Biochemist: The target is an archaeal DUF6879 domain-containing protein: MLRYFKNFKKYAFRLELLQEYKVDGEKKDFEDFLKTGKIKKEYNDEEYLIIKNAKDRNASMSRVHVFELPLTDYLKFEFKMYKFNELAGEKIFLLDKLDFEKINSNINFDFWLFDDKIVLKMNYDKEGRFLGFEEIRTDLRKFIELKDKLLSISKALKSIS

The starting nanobody, numbered sequentially, is: QVQLQESGGGSVQAGGSLKLSCAASGRTFSTLVVGWFRQAPGQDREFVATINPGGSTFYADSVKGRFTISRDNAKNTGYLQMNSLKPEDTAVYYCAALRLSKYLPLLLEDYWGQGTQVTVSS

Here is the predicted structure of the unmutated complex.
Amino acid sequence: MLRYFKNFKKYAFRLELLQEYKVDGEKKDFEDFLKTGKIKKEYNDEEYLIIKNAKDRNASMSRVHVFELPLTDYLKFEFKMYKFNELAGEKIFLLDKLDFEKINSNINFDFWLFDDKIVLKMNYDKEGRFLGFEEIRTDLRKFIELKDKLLSISKALKSIS
Amino acid sequence: QVQLQESGGGSVQAGGSLKLSCAASGRTFSTLVVGWFRQAPGQDREFVATINPGGSTFYADSVKGRFTISRDNAKNTGYLQMNSLKPEDTAVYYCAALRLSKYLPLLLEDYWGQGTQVTVSS
């Protein structure tokens, strides 16, 4: 049950810092991308509906992905996959790691922020595989301020052709 | 699409041990991160431990060295061995099953059990 993503009322915001994530469900699609340059996506996915339903209730979803140059093959794949997120209604932003470092934030981990009320600190193992999350419900101002700053300085994916 | 059932809770004196189990049904257990969270009365829910399909673990500082998370994929079951229990470990313990989405990268899927009570008396 994806209750965090079904229950937020105003917004969900994601910060992504890794240059590769190892997601078991993406493995075949990523390998196909490496061979062909093509992206396959099936519609009517439950996750697609989560983003669409948020938009339908006038809630927003956005993310900032911090990237290094030169882009990894994974990020080349992932940035193309983000077009499907945008079609569902998510706002995608990109930020060069050098500009992220200039912020000099003490927050240097992946997270989801929901409604100014809860942060999920997203944990990953050394290989970039998901390792669960921790809930943070206090001292959220620093996360909210970071979100606002990141959105103000990051480039929307739509604006990059 | 994943149903979780916790068991193994109960009452124990400080210094004692309990082992919690989380039986999963529905989706293939072997692809899920298994986690334990806990909530004491009047407190926010607190992270305890996770284990991913590759066997990597992560623990809250408050339980590190006393609790051990494990999994048995053949039985679709996760475990939390709790040793050297303290009164402050008293809480309802919730099992969670977690994974990143396949089709929209990096969305979180989360499934939760109904919880099992652990009470540690002094």

Structural biologist: All structures and outcomes here are model predictions, untested by experiment.

Biochemist: True or false: Leu106 to Phe, in the nanobody's CDR3, would favor binding.

Structural biologist: False; predicted binding is about the same. Leucine grazes target Arg63 and Trp112, while the larger ring rests against Glu47, Ile50 and Trp112. Small contacts lost elsewhere may offset that, and Leu106 stays.

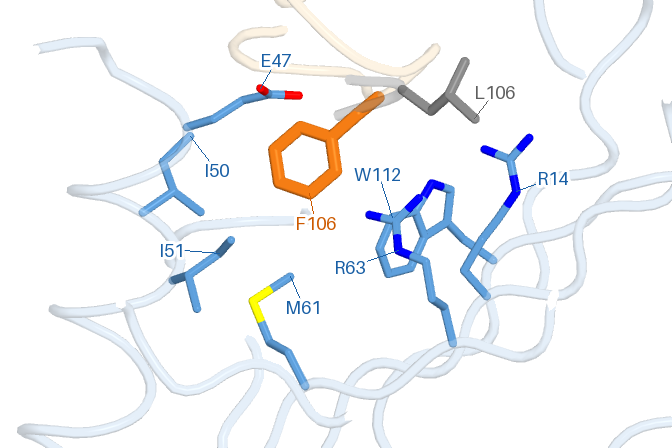
Leu106 to Phe near target Glu47, Ile50 and Trp112, with the old side chain gray, the new orange and target residues blue. Dashes in these pictures mark polar contacts in a single prediction; the text goes by what most predictions agree on, which may be fewer bonds.

Biochemist: Would Asn52 to Tyr in CDR2, with Tyr103 to Glu and Tyr111 to Lys in CDR3, disrupt binding?

Structural biologist: Yes, severely, the model suggests, and no reliable pose emerges. Asn52 normally hydrogen-bonds to target Asp125 and the Phe130 backbone, Tyr103 touches target Lys41 and Asp45, and Tyr111 has no steady partner. No single mutation can be blamed.

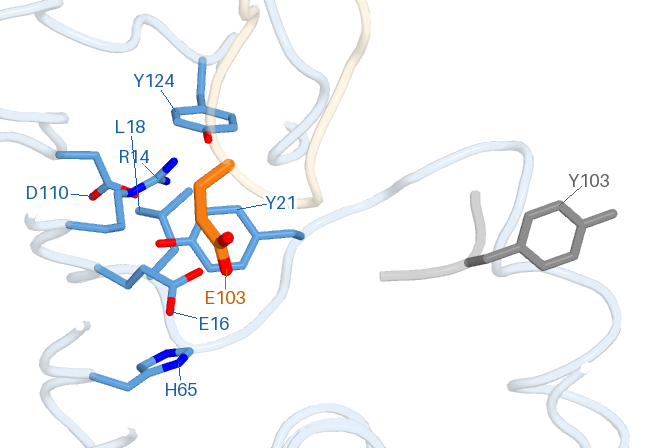
Tyr103 to Glu, overlaid on the earlier pose, with target Arg14, Glu16 and Tyr21.

Biochemist: Should Ser101 to Asp, Leu104 to Ile and Leu107 to Pro, all in CDR3, go into affinity maturation?

Structural biologist: No; predicted binding falls sharply. Ser101 lies against target Glu47, so aspartate brings a probably repulsive charge near Glu46 and Glu47. Ile104 meets Glu47 more fully, position 107 trades target Phe5 for Phe130 and Phe133, and framework Arg45 loses its salt bridge to target Glu135.

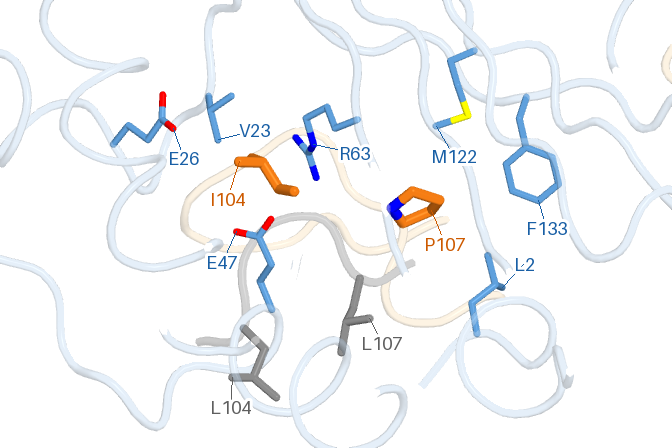
Leu104 to Ile and Leu107 to Pro, overlaid in the new pose, with target Glu47 and Phe133.

Biochemist: Does Ser56 to Thr, in CDR2, bring stronger binding?

Structural biologist: No; computed binding roughly matches the running best. Threonine keeps contact with target Leu131 but loses serine's hydrogen bond to Asp125, which therefore looks dispensable. Ser56 stays.

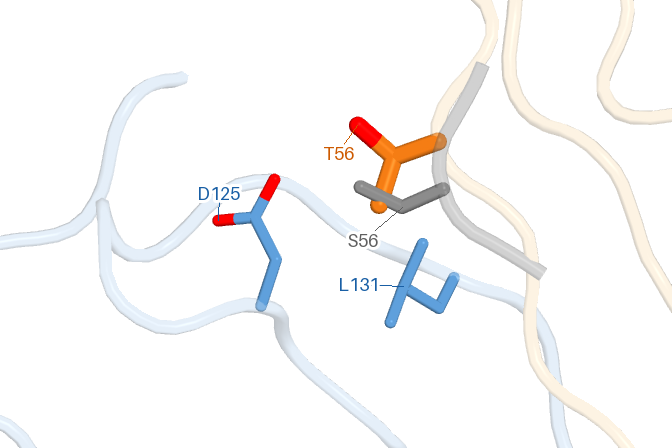
Ser56 to Thr with target Asp125 and Leu131.

Biochemist: True or false: Ser101 to His would favor binding.

Structural biologist: False; it is predicted to disfavor binding strongly, leaving no trustworthy pose. Serine sits against target Glu47, and a ring may simply be too bulky there.

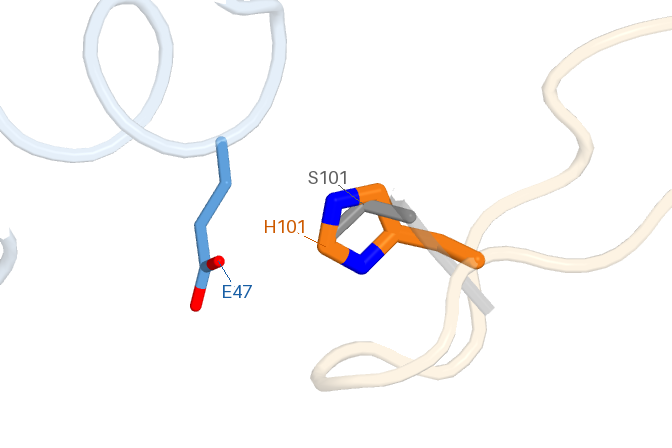
Ser101 to His with target Glu47.

Biochemist: Would Arg99 to Gln, Leu100 to Ile and Leu108 to Asn, in CDR3, disrupt binding?

Structural biologist: Yes, badly in the prediction, with no dependable pose. Of the original residues, Leu100 leans on target Phe130, Leu108 brushes target Leu2 and Arg99 has no steady contact. Altered branching or lost hydrophobicity could matter, but the effects are inseparable.

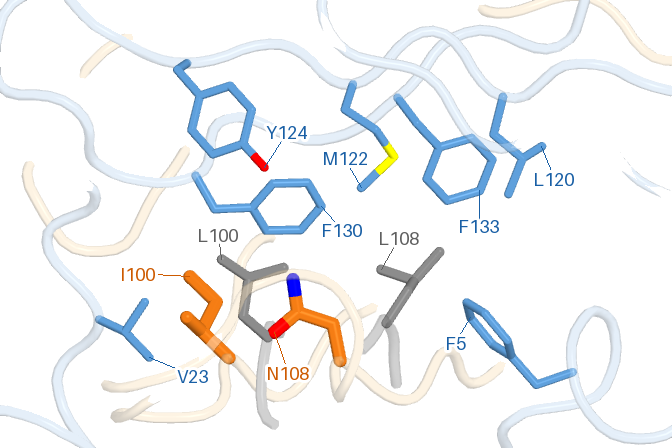
Leu108 to Asn and Leu100 to Ile, overlaid on the earlier pose, with target Phe5, Phe130 and Phe133.

Biochemist: Should CDR3's Leu98 to Phe, with Leu106 to Phe, go into affinity maturation?

Structural biologist: No; they are expected to undermine binding. Leu98 spans target Phe130 and Phe133, whereas Phe98 reaches only Phe133. Phe106 again lies by target Ile50 and Trp112 and is neutral alone, so the ring at 98 is the likelier problem.

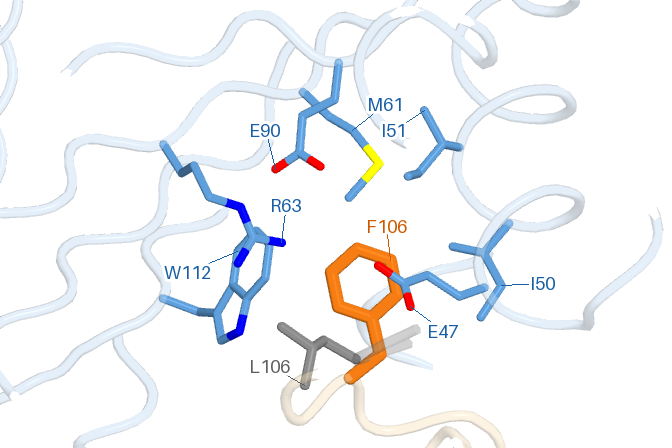
Leu106 to Phe, overlaid in the new pose, with target Ile50, Met61 and Trp112.

Biochemist: Do Leu100 to Phe and Tyr111 to Phe bring stronger binding?

Structural biologist: No, predicted binding weakens greatly and the pose becomes uncertain. Tyr111 has no steady contact to lose, so crowding where Leu100 meets target Phe130 is plausible, though unproven.

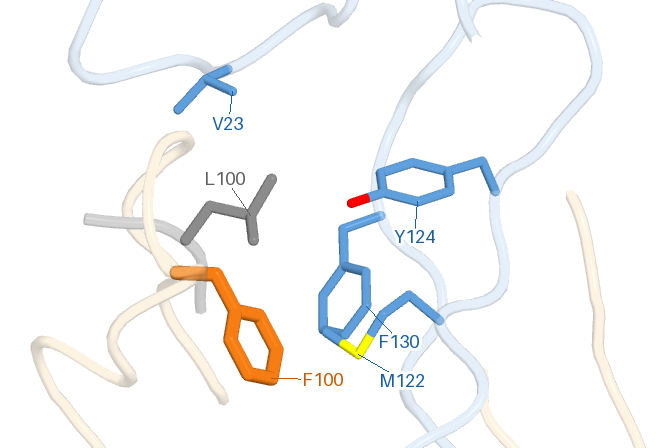
Leu100 to Phe with target Val23, Tyr124 and Phe130.

Biochemist: True or false: Thr50 to Asp in CDR2, with Leu106 to Ala and Leu108 to Pro, would favor binding.

Structural biologist: False; the predicted loss is large, with no credible pose. Thr50 hydrogen-bonds to the target's Leu131 backbone, where a charge may fit poorly. Both leucines touch the target only lightly, but replacing them could reshape CDR3.

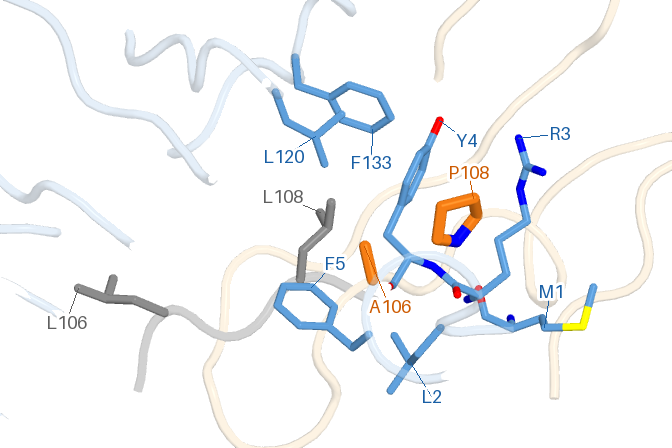
Leu106 to Ala and Leu108 to Pro, overlaid on the earlier pose, with target Leu2, Phe5 and Phe133.

Biochemist: Would Thr31 to Asp in CDR1, with Leu108 to Phe, disrupt binding?

Structural biologist: No, they enhance predicted binding, and this design becomes the running best. Where leucine skims target Leu2, Phe108 nestles among Tyr4, Phe5, Leu120, Met122, Phe130 and Phe133, a hydrophobic patch suited to a ring. Position 31 has no steady contact either way, though its contribution cannot be excluded.

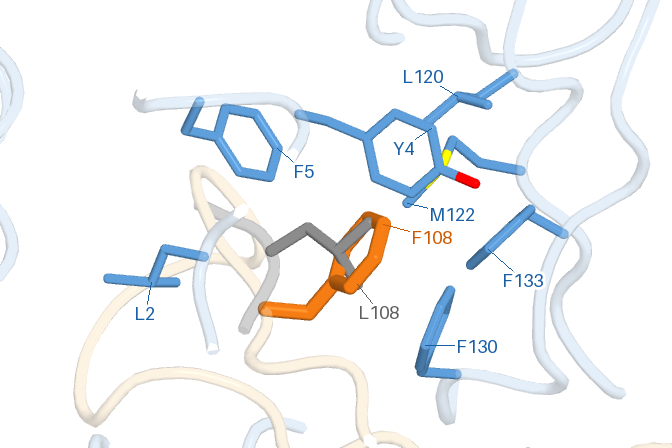
Leu108 to Phe with target Tyr4, Phe5, Met122, Phe130 and Phe133.

Biochemist: Should Thr57 to Ser in CDR2, Leu100 to Phe and Phe108 to Leu go into affinity maturation?

Structural biologist: No; modelled binding drops steeply. The pose shifts, and position 108 leaves the hydrophobic patch for target Glu46 and Ile50. Position 100 swaps target Val23 for Phe133 while keeping Phe130, and position 57 loses its faint touch on target Leu131.

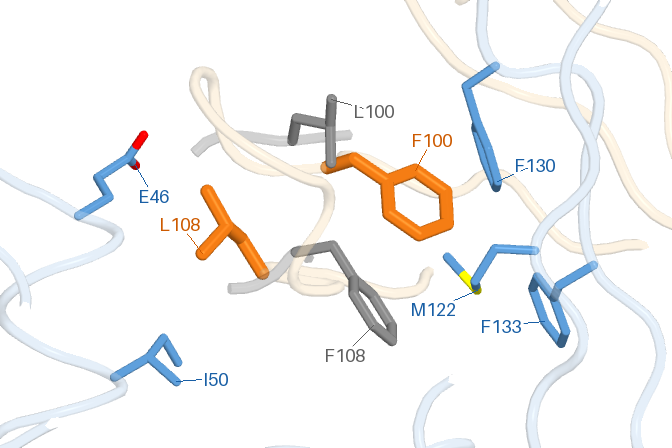
Phe108 to Leu and Leu100 to Phe, overlaid in the new pose, with target Glu46, Ile50 and Phe130.

Biochemist: Does Thr50 to Ala bring stronger binding?

Structural biologist: No, computed binding is far weaker, with no convincing pose. Threonine both rests on target Leu131 and hydrogen-bonds to its backbone. Alanine has no hydroxyl and less bulk, so it probably removes an anchor.

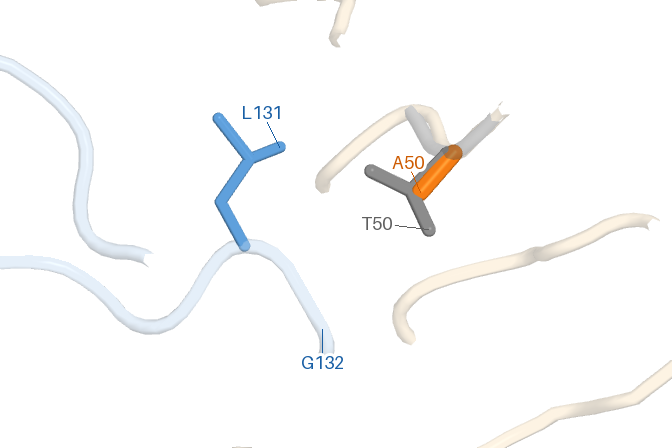
Thr50 to Ala, overlaid on the earlier pose, with target Leu131 and Gly132.

Biochemist: True or false: Ser56 to Ala with Leu98 to Ser would favor binding.

Structural biologist: False; they are predicted to disfavor it heavily. Ala56 cannot hydrogen-bond to target Asp125, Ser98 abandons target Phe130 and Phe133, and the nanobody shifts. Since Thr56 loses that bond harmlessly, I suspect the missing leucine more.

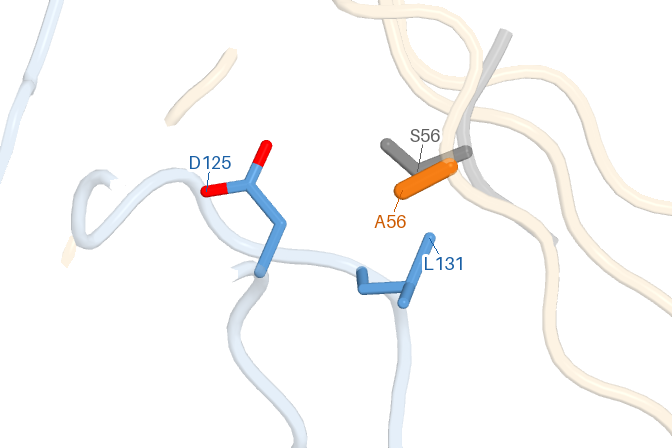
Ser56 to Ala with target Asp125 and Leu131.

Biochemist: Would Leu104 to Trp, Pro105 to Asp and Leu107 to Ala, in CDR3, disrupt binding?

Structural biologist: Yes, the predicted disruption is severe. Position 104 moves from target Glu26, Glu78 and Tyr82 toward Glu47, Ile51 and Trp112. Position 105 loses its backbone bond to target Arg14, and 107 gives up target Phe5, Glu47 and Ile50 for Met1. The pose moves too, so new contacts may come at the expense of the overall fit.

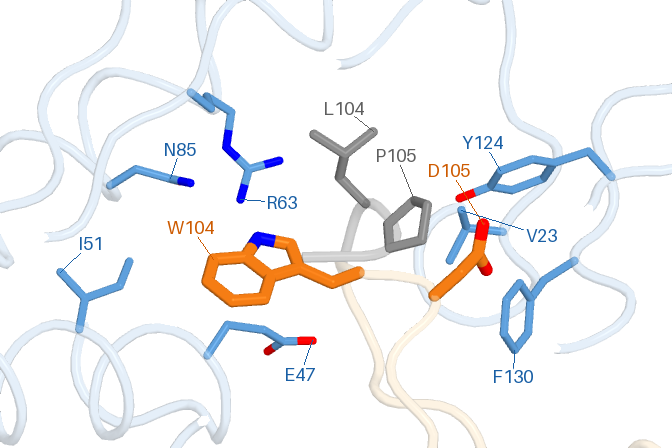
Leu104 to Trp and Pro105 to Asp with target Glu47, Ile51, Tyr124 and Phe130.

Biochemist: Should Glu109 to His, in CDR3, go into affinity maturation?

Structural biologist: Yes; it boosts predicted binding and joins the running best. Glutamate sits near the like-charged target Glu46. Histidine keeps the contacts with target Met1 and Leu2 and hydrogen-bonds to Glu46, apparently turning repulsion into attraction.

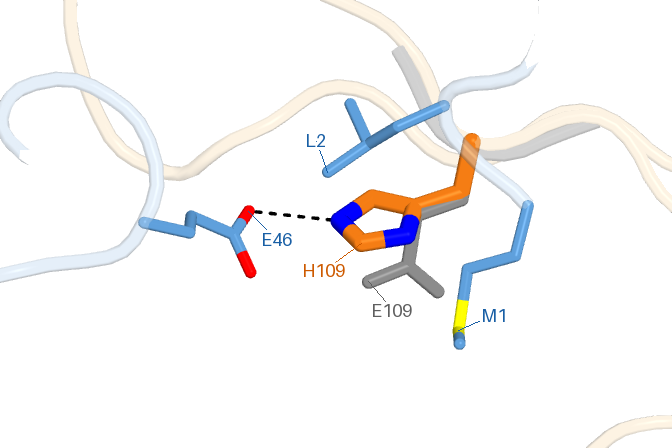
Glu109 to His with target Met1, Leu2 and Glu46.

Biochemist: Do Asn52 to Ser, Leu104 to Phe and His109 to Pro bring stronger binding?

Structural biologist: No, expected binding is much weaker, and no pose is reliable. Proline cannot make histidine's bond to target Glu46, serine may be too short to bridge target Asp125 and Phe130, and a ring may crowd Leu104's place by target Glu78. Any could contribute.

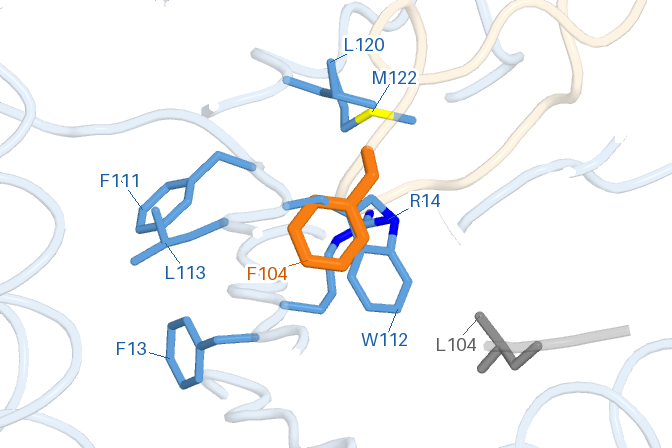
Leu104 to Phe, overlaid on the earlier pose, with target Phe13, Arg14 and Trp112.

Biochemist: True or false: Leu104 to Pro, Leu106 to Tyr and Phe108 to Leu would favor binding.

Structural biologist: True in the prediction, and all are kept. Pro104 leaves target Glu26 and Glu78 for Met81 and Tyr82, with a backbone bond to Asn85. Position 106 trades target Tyr21 for hydrogen bonds to Glu26, Tyr74 and Glu78, polar partners that suit tyrosine's hydroxyl. Leu108 covers less of the hydrophobic patch but retains target Phe5, Phe130 and Phe133 and pairs backbones with Leu2. The credit belongs to the combination.

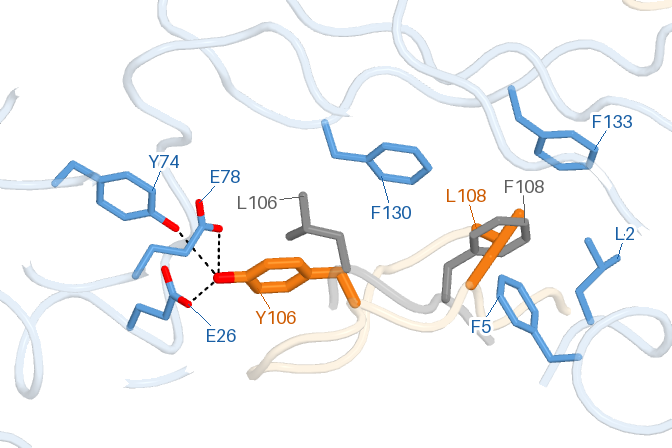
Phe108 to Leu and Leu106 to Tyr with target Phe5, Glu26, Tyr74, Glu78 and Phe133.

Biochemist: Which design is best overall?

Structural biologist: That one, carrying Asp31, Pro104, Tyr106 and His109. It is predicted to bind far better than the start, with a confidently modelled interface: QVQLQESGGGSVQAGGSLKLSCAASGRTFSDLVVGWFRQAPGQDREFVATINPGGSTFYADSVKGRFTISRDNAKNTGYLQMNSLKPEDTAVYYCAALRLSKYPPYLLHDYWGQGTQVTVSS

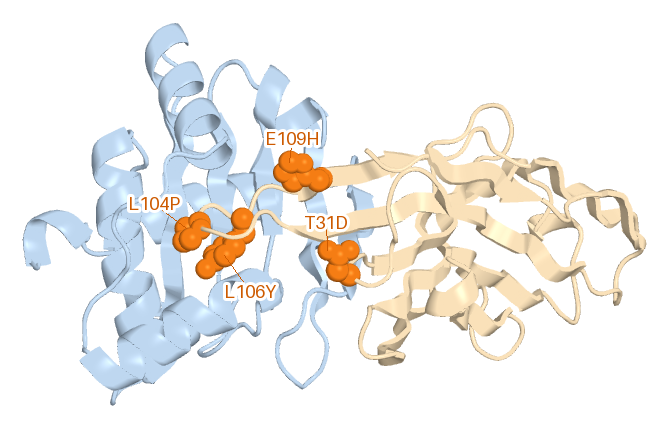
The final complex, target pale blue and nanobody pale orange, with side chains that differ from the start as orange spheres.

Biochemist: What does this target want from a binder?

Structural biologist: The predictions favor hydrophobic cover for target Phe5, Phe130 and Phe133, from leucines at nanobody positions 98, 100 and 107 and leucine or phenylalanine at 108, depending on the surrounding loop. They favor small polar residues, Thr50 and Asn52, along the target's Asp125 to Leu131 stretch. Target acids are best met with hydrogen-bond donors: Ser101 for Glu47, His109 for Glu46, and Tyr106, alongside Pro104, for Glu26 and Glu78.

They disfavor acids near target Glu46 and Glu47, histidine at nanobody position 101 and alanine at 50. On evidence from combined mutations only, they also discourage rings at 98, 100 and 104 and replacing Asn52.